Designing a minibinder against Cmr5

The target is the CRISPR type III-B/RAMP module-associated protein Cmr5 from Ignavibacteria.

Target sequence: MNKKVNQQIPKALEAIKTSKMANDDNIVDKEFKGYIASMGASIIQSGLIATLAFYSNEQSQAKKRLNLLRAIMLLIDSTSDKELLNYVLSNTNNGTNKIEIDKFEKNISTSLVALKLALRTFKQKEL

Starting binder sequence: DDDLEKIFLRLMNRFRDLLKKIQKASNEGDKDDVKSLVKQFKQLLDEAEKVQDKMGEEDEEDELLRKAAKKS

Every structure and outcome here reflects how a computer model sees the interface, and none was measured in a lab.

1. The first design gives the binder leucine in place of Phe8, tyrosine in place of Leu19, threonine in place of Leu45 and aspartate in place of Glu60. On the target, Phe8 touches Ser38 and Phe54, Leu19 touches Ala50, Leu45 meets Phe54 and Asn57, and Glu60 reaches Lys30 and Leu127. The predicted binding verdict is much worse than for the starting binder. No reliable pose emerges, possibly because two side chains covering target Phe54 shrink at once.

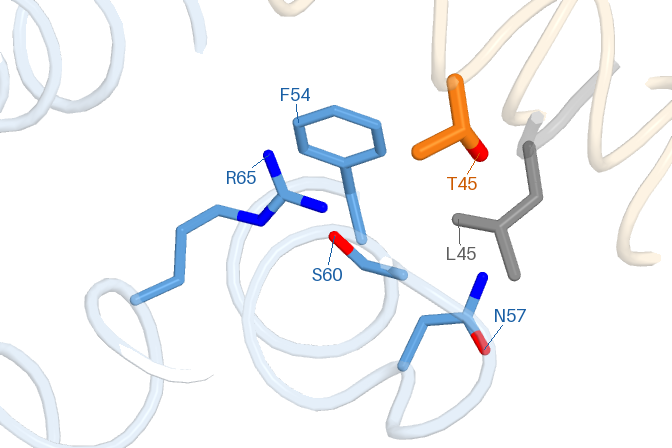
Threonine (orange, new) in place of binder Leu45 (gray, old), with target Phe54, Asn57, Ser60 and Arg65 in blue. Only one of the repeated predictions is pictured each time, with dashes for its possible hydrogen bonds; the description keeps to bonds found in a majority of the models.

2. Next, the starting binder gets aspartate in place of Phe8 and tyrosine in place of Phe15. Both old rings contact target Phe54, and Phe15 also lies against target Ala50 and Ala53. This binder is predicted to be a far weaker hit than the start. Its placement is uncertain, but a carboxylate and a hydroxyl would probably be costly to bury against that nonpolar patch.

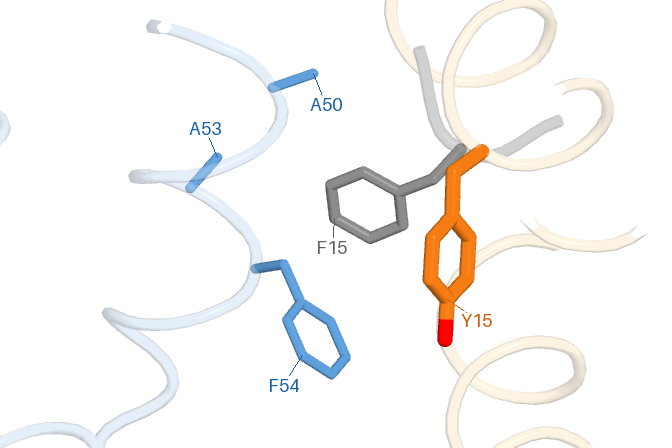
Tyrosine in place of binder Phe15, overlaid on the earlier pose, with target Ala50, Ala53 and Phe54.

3. This design has proline in place of Arg10, leucine in place of Gln52 and alanine in place of Leu64. Arg10 grazes target Gln45, Leu64 touches target Leu127, and Gln52 rests on target Tyr35 while hydrogen bonding to Tyr55 and Arg65. With these mutations, modelled binding is far weaker than for the start, and no dependable pose is found. Proline may disrupt the first helix, and leucine cannot supply glutamine's side-chain hydrogen bonds.

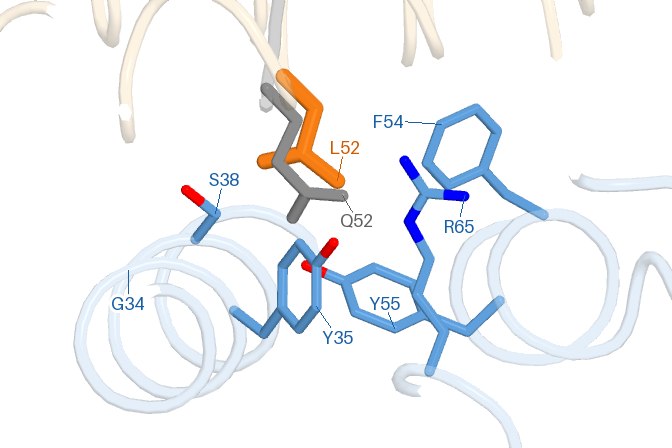
Leucine in place of binder Gln52, with target Tyr35, Tyr55, Arg65 and their neighbours.

4. The binder now takes phenylalanine in place of Leu9, leucine in place of Gly56 and lysine in place of Leu64. Leu9 lies against target Ala41, Ser42 and Gln45, Gly56 has no consistent partner, and Leu64 meets target Leu127. Under these mutations, predicted binding is better, and this becomes the current lead. Phe9 covers the same residues as Leu9, while Leu56 reaches target Gly34 and Tyr35. Extra buried surface plausibly outweighs putting Lys64 near the like charge of target Lys30, though no mutation is tested alone.

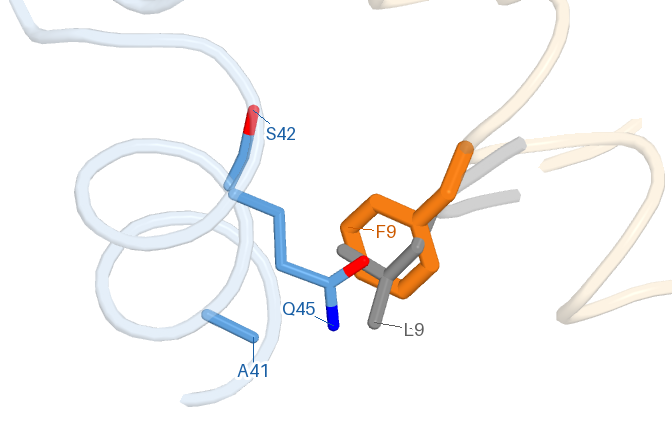
Phenylalanine in place of binder Leu9, with target Ala41, Ser42 and Gln45.

5. The current lead receives valine in place of Phe9, tyrosine in place of Phe15, arginine in place of Lys42 and methionine in place of Leu56. Lys42 makes no regular contact, while Phe9 sits by target Ala41, Phe15 by target Phe54 and Leu56 by target Tyr35. In the prediction, the binder appears to bind much less tightly. Without a trustworthy pose, the smaller side chain at 9 and the hydroxyl at 15 are only suspects.

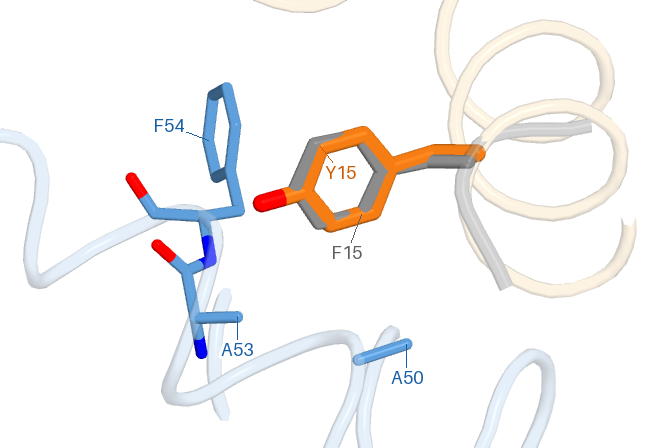
Tyrosine in place of binder Phe15, with target Ala50, Ala53 and Phe54.

6. Here the mutations are tyrosine in place of Phe9, threonine in place of Arg16, glutamate in place of Leu45 and tyrosine in place of Glu49. On the target, Phe9 touches the Ala41 patch, Arg16 touches Ala50, and Leu45 and Glu49 both meet Phe54 and Asn57. Binding-wise, the variant is predicted to be severely impaired. It has no well-defined pose, and a charge replacing leucine beside target Phe54 is one plausible cause.

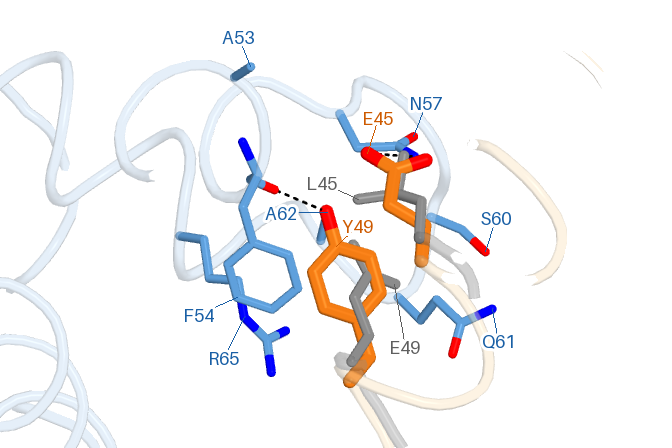
Tyrosine in place of binder Glu49 and glutamate in place of Leu45, around target Phe54, Asn57 and Arg65.

7. This design carries glutamate in place of Asp3, arginine in place of Asn13 and aspartate in place of Glu49. Asp3 is a loop residue without a target partner, Asn13 hydrogen bonds to target Ser46, and Glu49 contacts target Phe54, Asn57 and Arg65. The computed verdict on binding is greatly worsened. Arg13 only brushes Ser46, while Asp49 leaves Phe54, hydrogen bonds to target Ser60 and pairs with Arg65. Binder Asp53 loses its links to target Tyr35 and Arg65, perhaps because the two aspartates compete for one arginine.

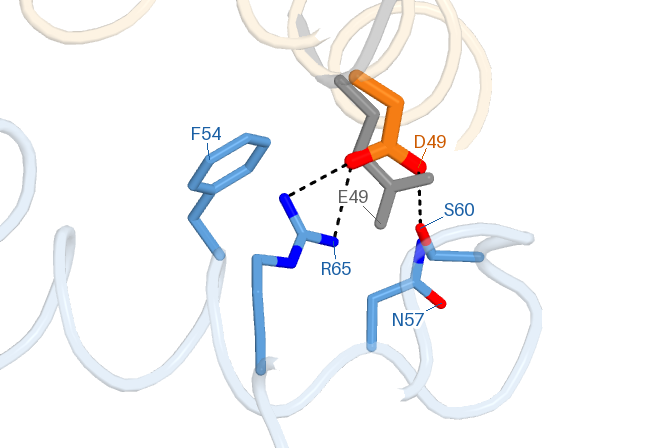
Aspartate in place of binder Glu49, with target Phe54, Asn57, Ser60 and Arg65.

8. The binder gets glutamate in place of Phe9, tyrosine in place of Met12, proline in place of Asp53 and arginine in place of Glu60. Phe9 covers target Ala41, Met12 touches target Phe54, and Asp53 and Glu60 form salt bridges with target Arg65 and Lys30, respectively. The result is a far weaker predicted hit than the current lead, with no credible pose. Both salt bridges lose their acid and a proline enters the second helix, so several causes are plausible.

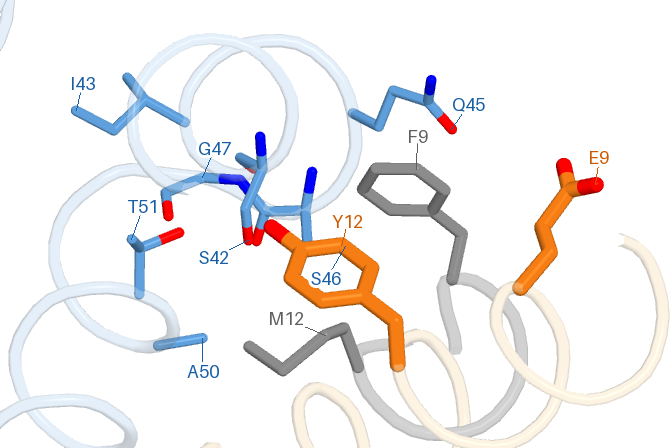
Tyrosine in place of binder Met12 and glutamate in place of Phe9, overlaid on the earlier pose near target Ser42, Gln45, Ser46 and Ala50.

9. The next pair is leucine in place of Phe15 and isoleucine in place of Leu44. Phe15 spans target Ala50, Ala53 and Phe54, whereas Leu44 has no lasting target contact. With both in place, predicted binding is stronger than for the current lead, so they are carried forward. Leu15 keeps only Phe54, and Ile44 stays off the interface. Binder Leu19 gains target Ile49, while Arg16 loses target Ala50. The helices may settle more comfortably, but the contacts alone do not explain the gain.

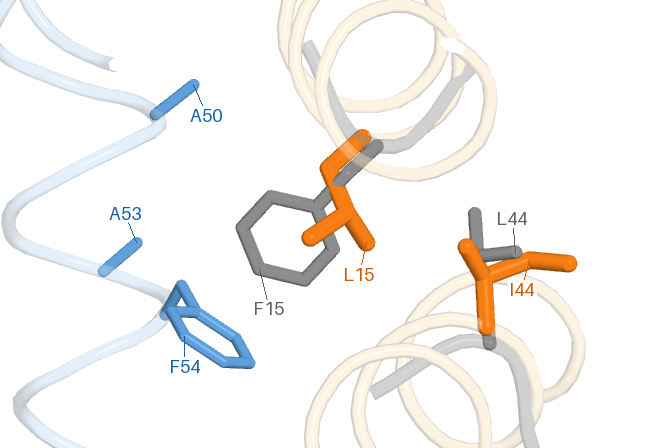
Leucine in place of binder Phe15 and isoleucine in place of Leu44, with target Ala50, Ala53 and Phe54.

10. This design uses leucine in place of Phe8, phenylalanine in place of Leu15, and serine in place of both Leu45 and Asp53. The first three old residues touch target Phe54, and Asp53 bonds to target Tyr35 and Arg65. Under these mutations, expected binding is much worse, and the binder cannot be placed reliably. As in design 1, thinning the nonpolar cover over Phe54 may be responsible.

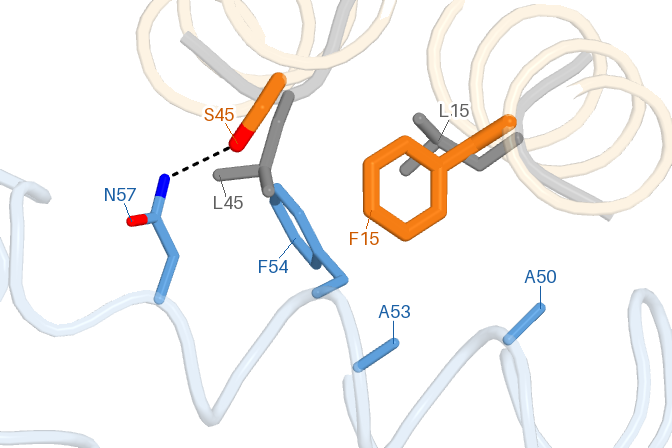
Phenylalanine in place of binder Leu15 and serine in place of Leu45, with target Ala50, Ala53, Phe54 and Asn57.

11. Now come isoleucine in place of Met12, arginine in place of Asn13, lysine in place of Gln43 and phenylalanine in place of Glu49. On the target, Met12 touches Phe54, Asn13 bonds to Ser46, and Glu49 contacts Phe54, Asn57, Ser60 and Arg65. Gln43 has no regular partner. The modelled binder appears to bind more tightly and becomes the current lead. Ile12 spans target Ser46, Ala50 and Phe54, Arg13 hydrogen bonds to the backbone of target Gln45, and Phe49 lies against target Phe54, Asn57, Glu58 and Arg65. Together these probably outweigh the contacts lost by binder Leu19.

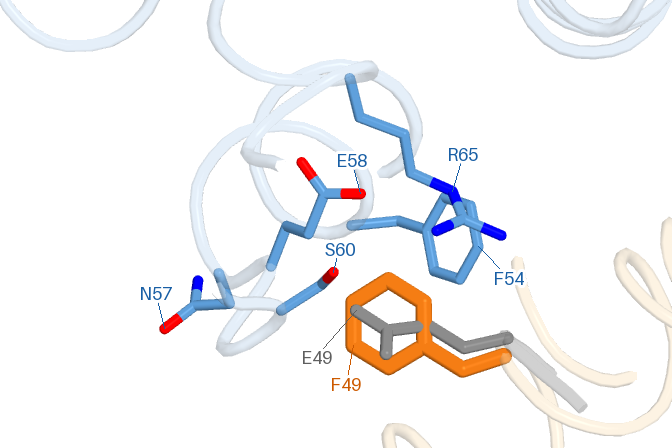
Phenylalanine in place of binder Glu49, with target Phe54, Asn57, Glu58, Ser60 and Arg65.

12. The binder takes serine in place of Lys35, which has no stable target contact, and leucine in place of Ala48, which touches target Phe54. For binding, this variant is computed to be heavily impaired. Leu48 still touches Phe54, but binder Arg13 loses its bond to target Gln45, and Glu60 parts from target Lys30. These distant losses suggest a shifted pose, though it is unclear which mutation causes it.

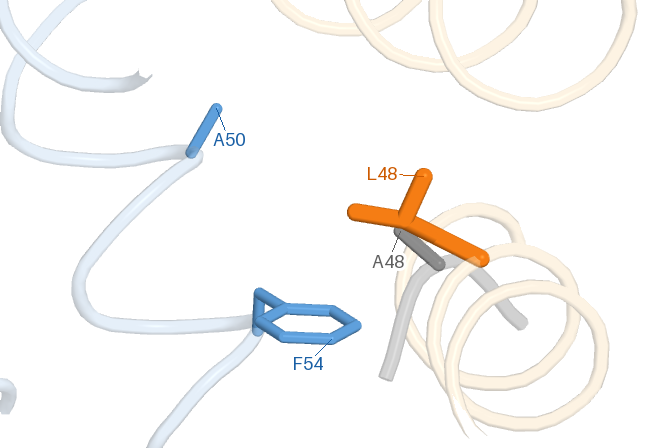
Leucine in place of binder Ala48, with the old binder overlaid on the new pose, beside target Ala50 and Phe54.

13. This design has glutamine in place of Arg13, glutamate in place of Arg16, leucine in place of Phe49 and serine in place of Glu60. Their target partners include Gln45, Ala50, Phe54 and Lys30, respectively. The predicted binding verdict is sharply worsened. Glu16 hydrogen bonds to the backbone of target Ala50, but Gln13 only skims the surface, Leu49 misses target Asn57 and Glu58, and Ser60 loses the salt bridge. The losses probably add up.

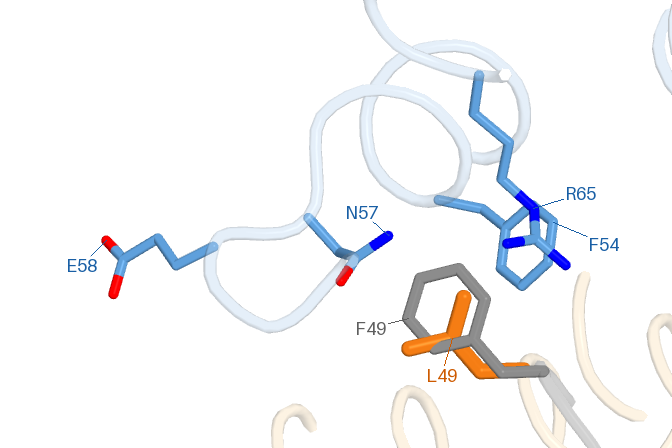
Leucine in place of binder Phe49, with target Phe54, Asn57, Glu58 and Arg65.

14. Here leucine in place of Ala48 comes with aspartate in place of Phe49, both at positions touching target Phe54. This binder is predicted to be a comparable hit to the current lead, which is retained. Leu48 keeps Phe54, Asp49 bonds to target Ser60 and takes over the Arg65 salt bridge from binder Asp53, and Ile12 gains target Thr51. These contacts may offset the missing ring. Compared with designs 7 and 12, the result suggests that the effects of Asp49 and Leu48 depend on the surrounding sequence.

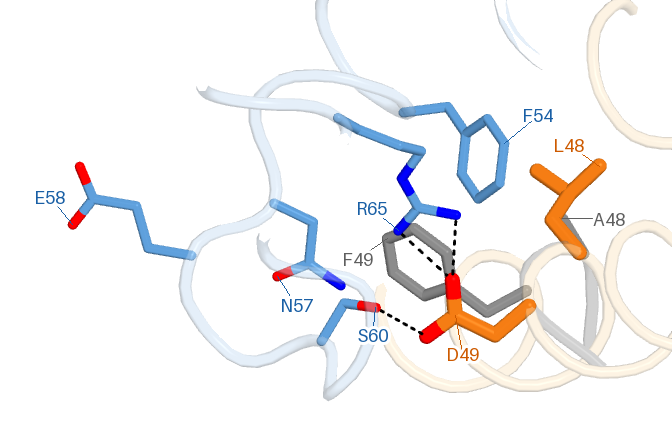
Aspartate in place of binder Phe49 and leucine in place of Ala48, around target Phe54, Ser60 and Arg65.

15. The next design combines asparagine in place of Phe9 with aspartate in place of Phe49. Phe9 covers target Ala41, Ser42 and Gln45, and Phe49 lies by target Phe54 and Arg65. With these in place, modelled binding is weaker than for the current lead. Asp49 behaves as in design 14, while Asn9 hydrogen bonds to target Gln45 and Ser46 but leaves Ala41 and Ser42. That lost coverage is a likely cost, although the absence of Leu48 also separates the two designs.

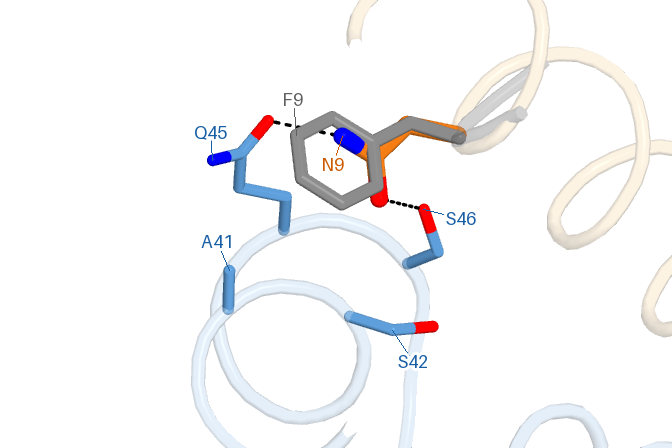
Asparagine in place of binder Phe9, with target Ala41, Ser42, Gln45 and Ser46.

16. The binder receives threonine in place of Phe8, which touches target Phe54, and asparagine in place of Arg13, which contacts target Gln45 and Ser46. Under this pair, computed binding is far worse, with no convincing pose. Earlier leads tolerate Asn13, so losing the ring at position 8 is the likelier cause.

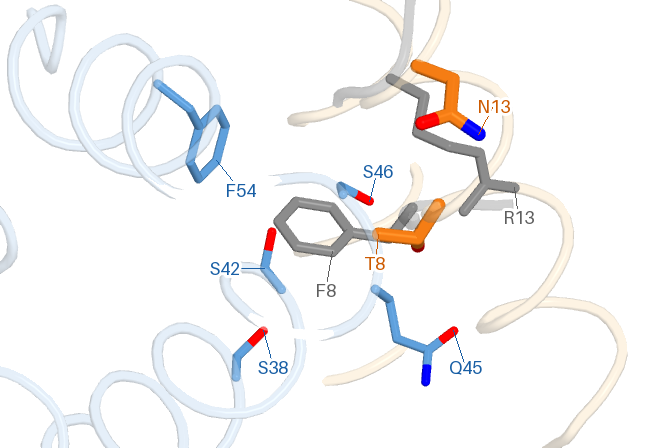
Threonine in place of binder Phe8 and asparagine in place of Arg13, overlaid on the earlier pose near target Ser38, Gln45, Ser46 and Phe54.

17. This design puts tyrosine in place of Ile12 and tryptophan in place of Phe49. Both old residues touch target Phe54, and Ile12 also meets target Ser46 and Ala50. The binder is predicted to bind much less tightly. Its position is unresolved, so crowding by the larger rings is only a guess, though Tyr12 also appears in the poorly rated design 8.

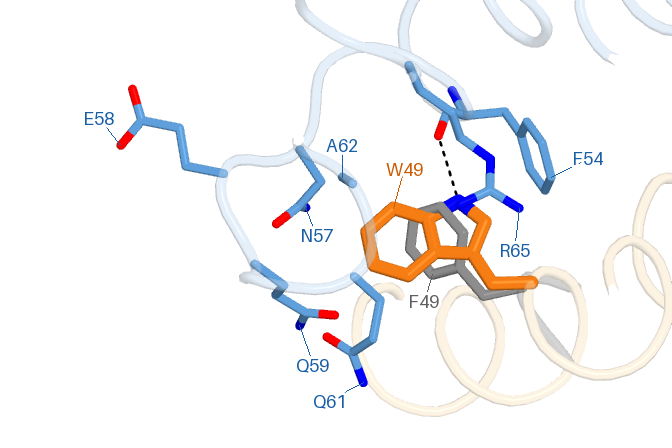
Tryptophan in place of binder Phe49, with target Phe54, Asn57, Glu58, Arg65 and their neighbours.

The best design overall is design 11, which also carries the mutations from designs 4 and 9. It is predicted to bind far better than the start, with a confidently modelled interface.

Its sequence: DDDLEKIFFRLIRRLRDLLKKIQKASNEGDKDDVKSLVKQFKKILDEAFKVQDKMLEEDEEDEKLRKAAKKS

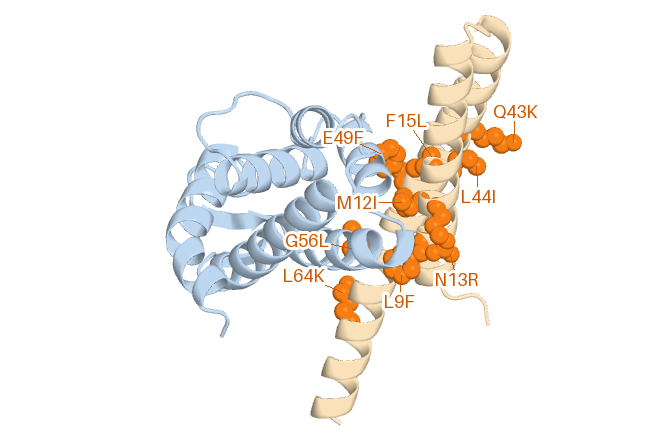
The final complex, with the target pale blue, the binder pale orange and side chains that differ from the start as orange spheres.

Against Cmr5, the predictions favor surrounding target Phe54 with nonpolar side chains from both binder helices: Phe8, Ile12, Leu45, Ala48 and Phe49. They also favor phenylalanine at binder position 9 over target Ala41, Ser42 and Gln45, and leucine at 56 against target Gly34 and Tyr35. Around this core, the preferred polar residues are Arg13, reaching the backbone of target Gln45, and Gln52, hydrogen bonding to target Ser38, Tyr55 and Arg65. Binder Arg16 rests on target Ala50, and acids at 53 and 60 pair with target Arg65 and Lys30.

The predictions disfavor designs that shrink binder Phe8, make Leu45 polar, put small or polar residues at 9, place tyrosine at 12 or 15, or introduce proline into a helix. Position 49 seems more adaptable, since aspartate there is tolerated alongside Leu48. Because every mutation comes with others, these preferences are inferred from combinations.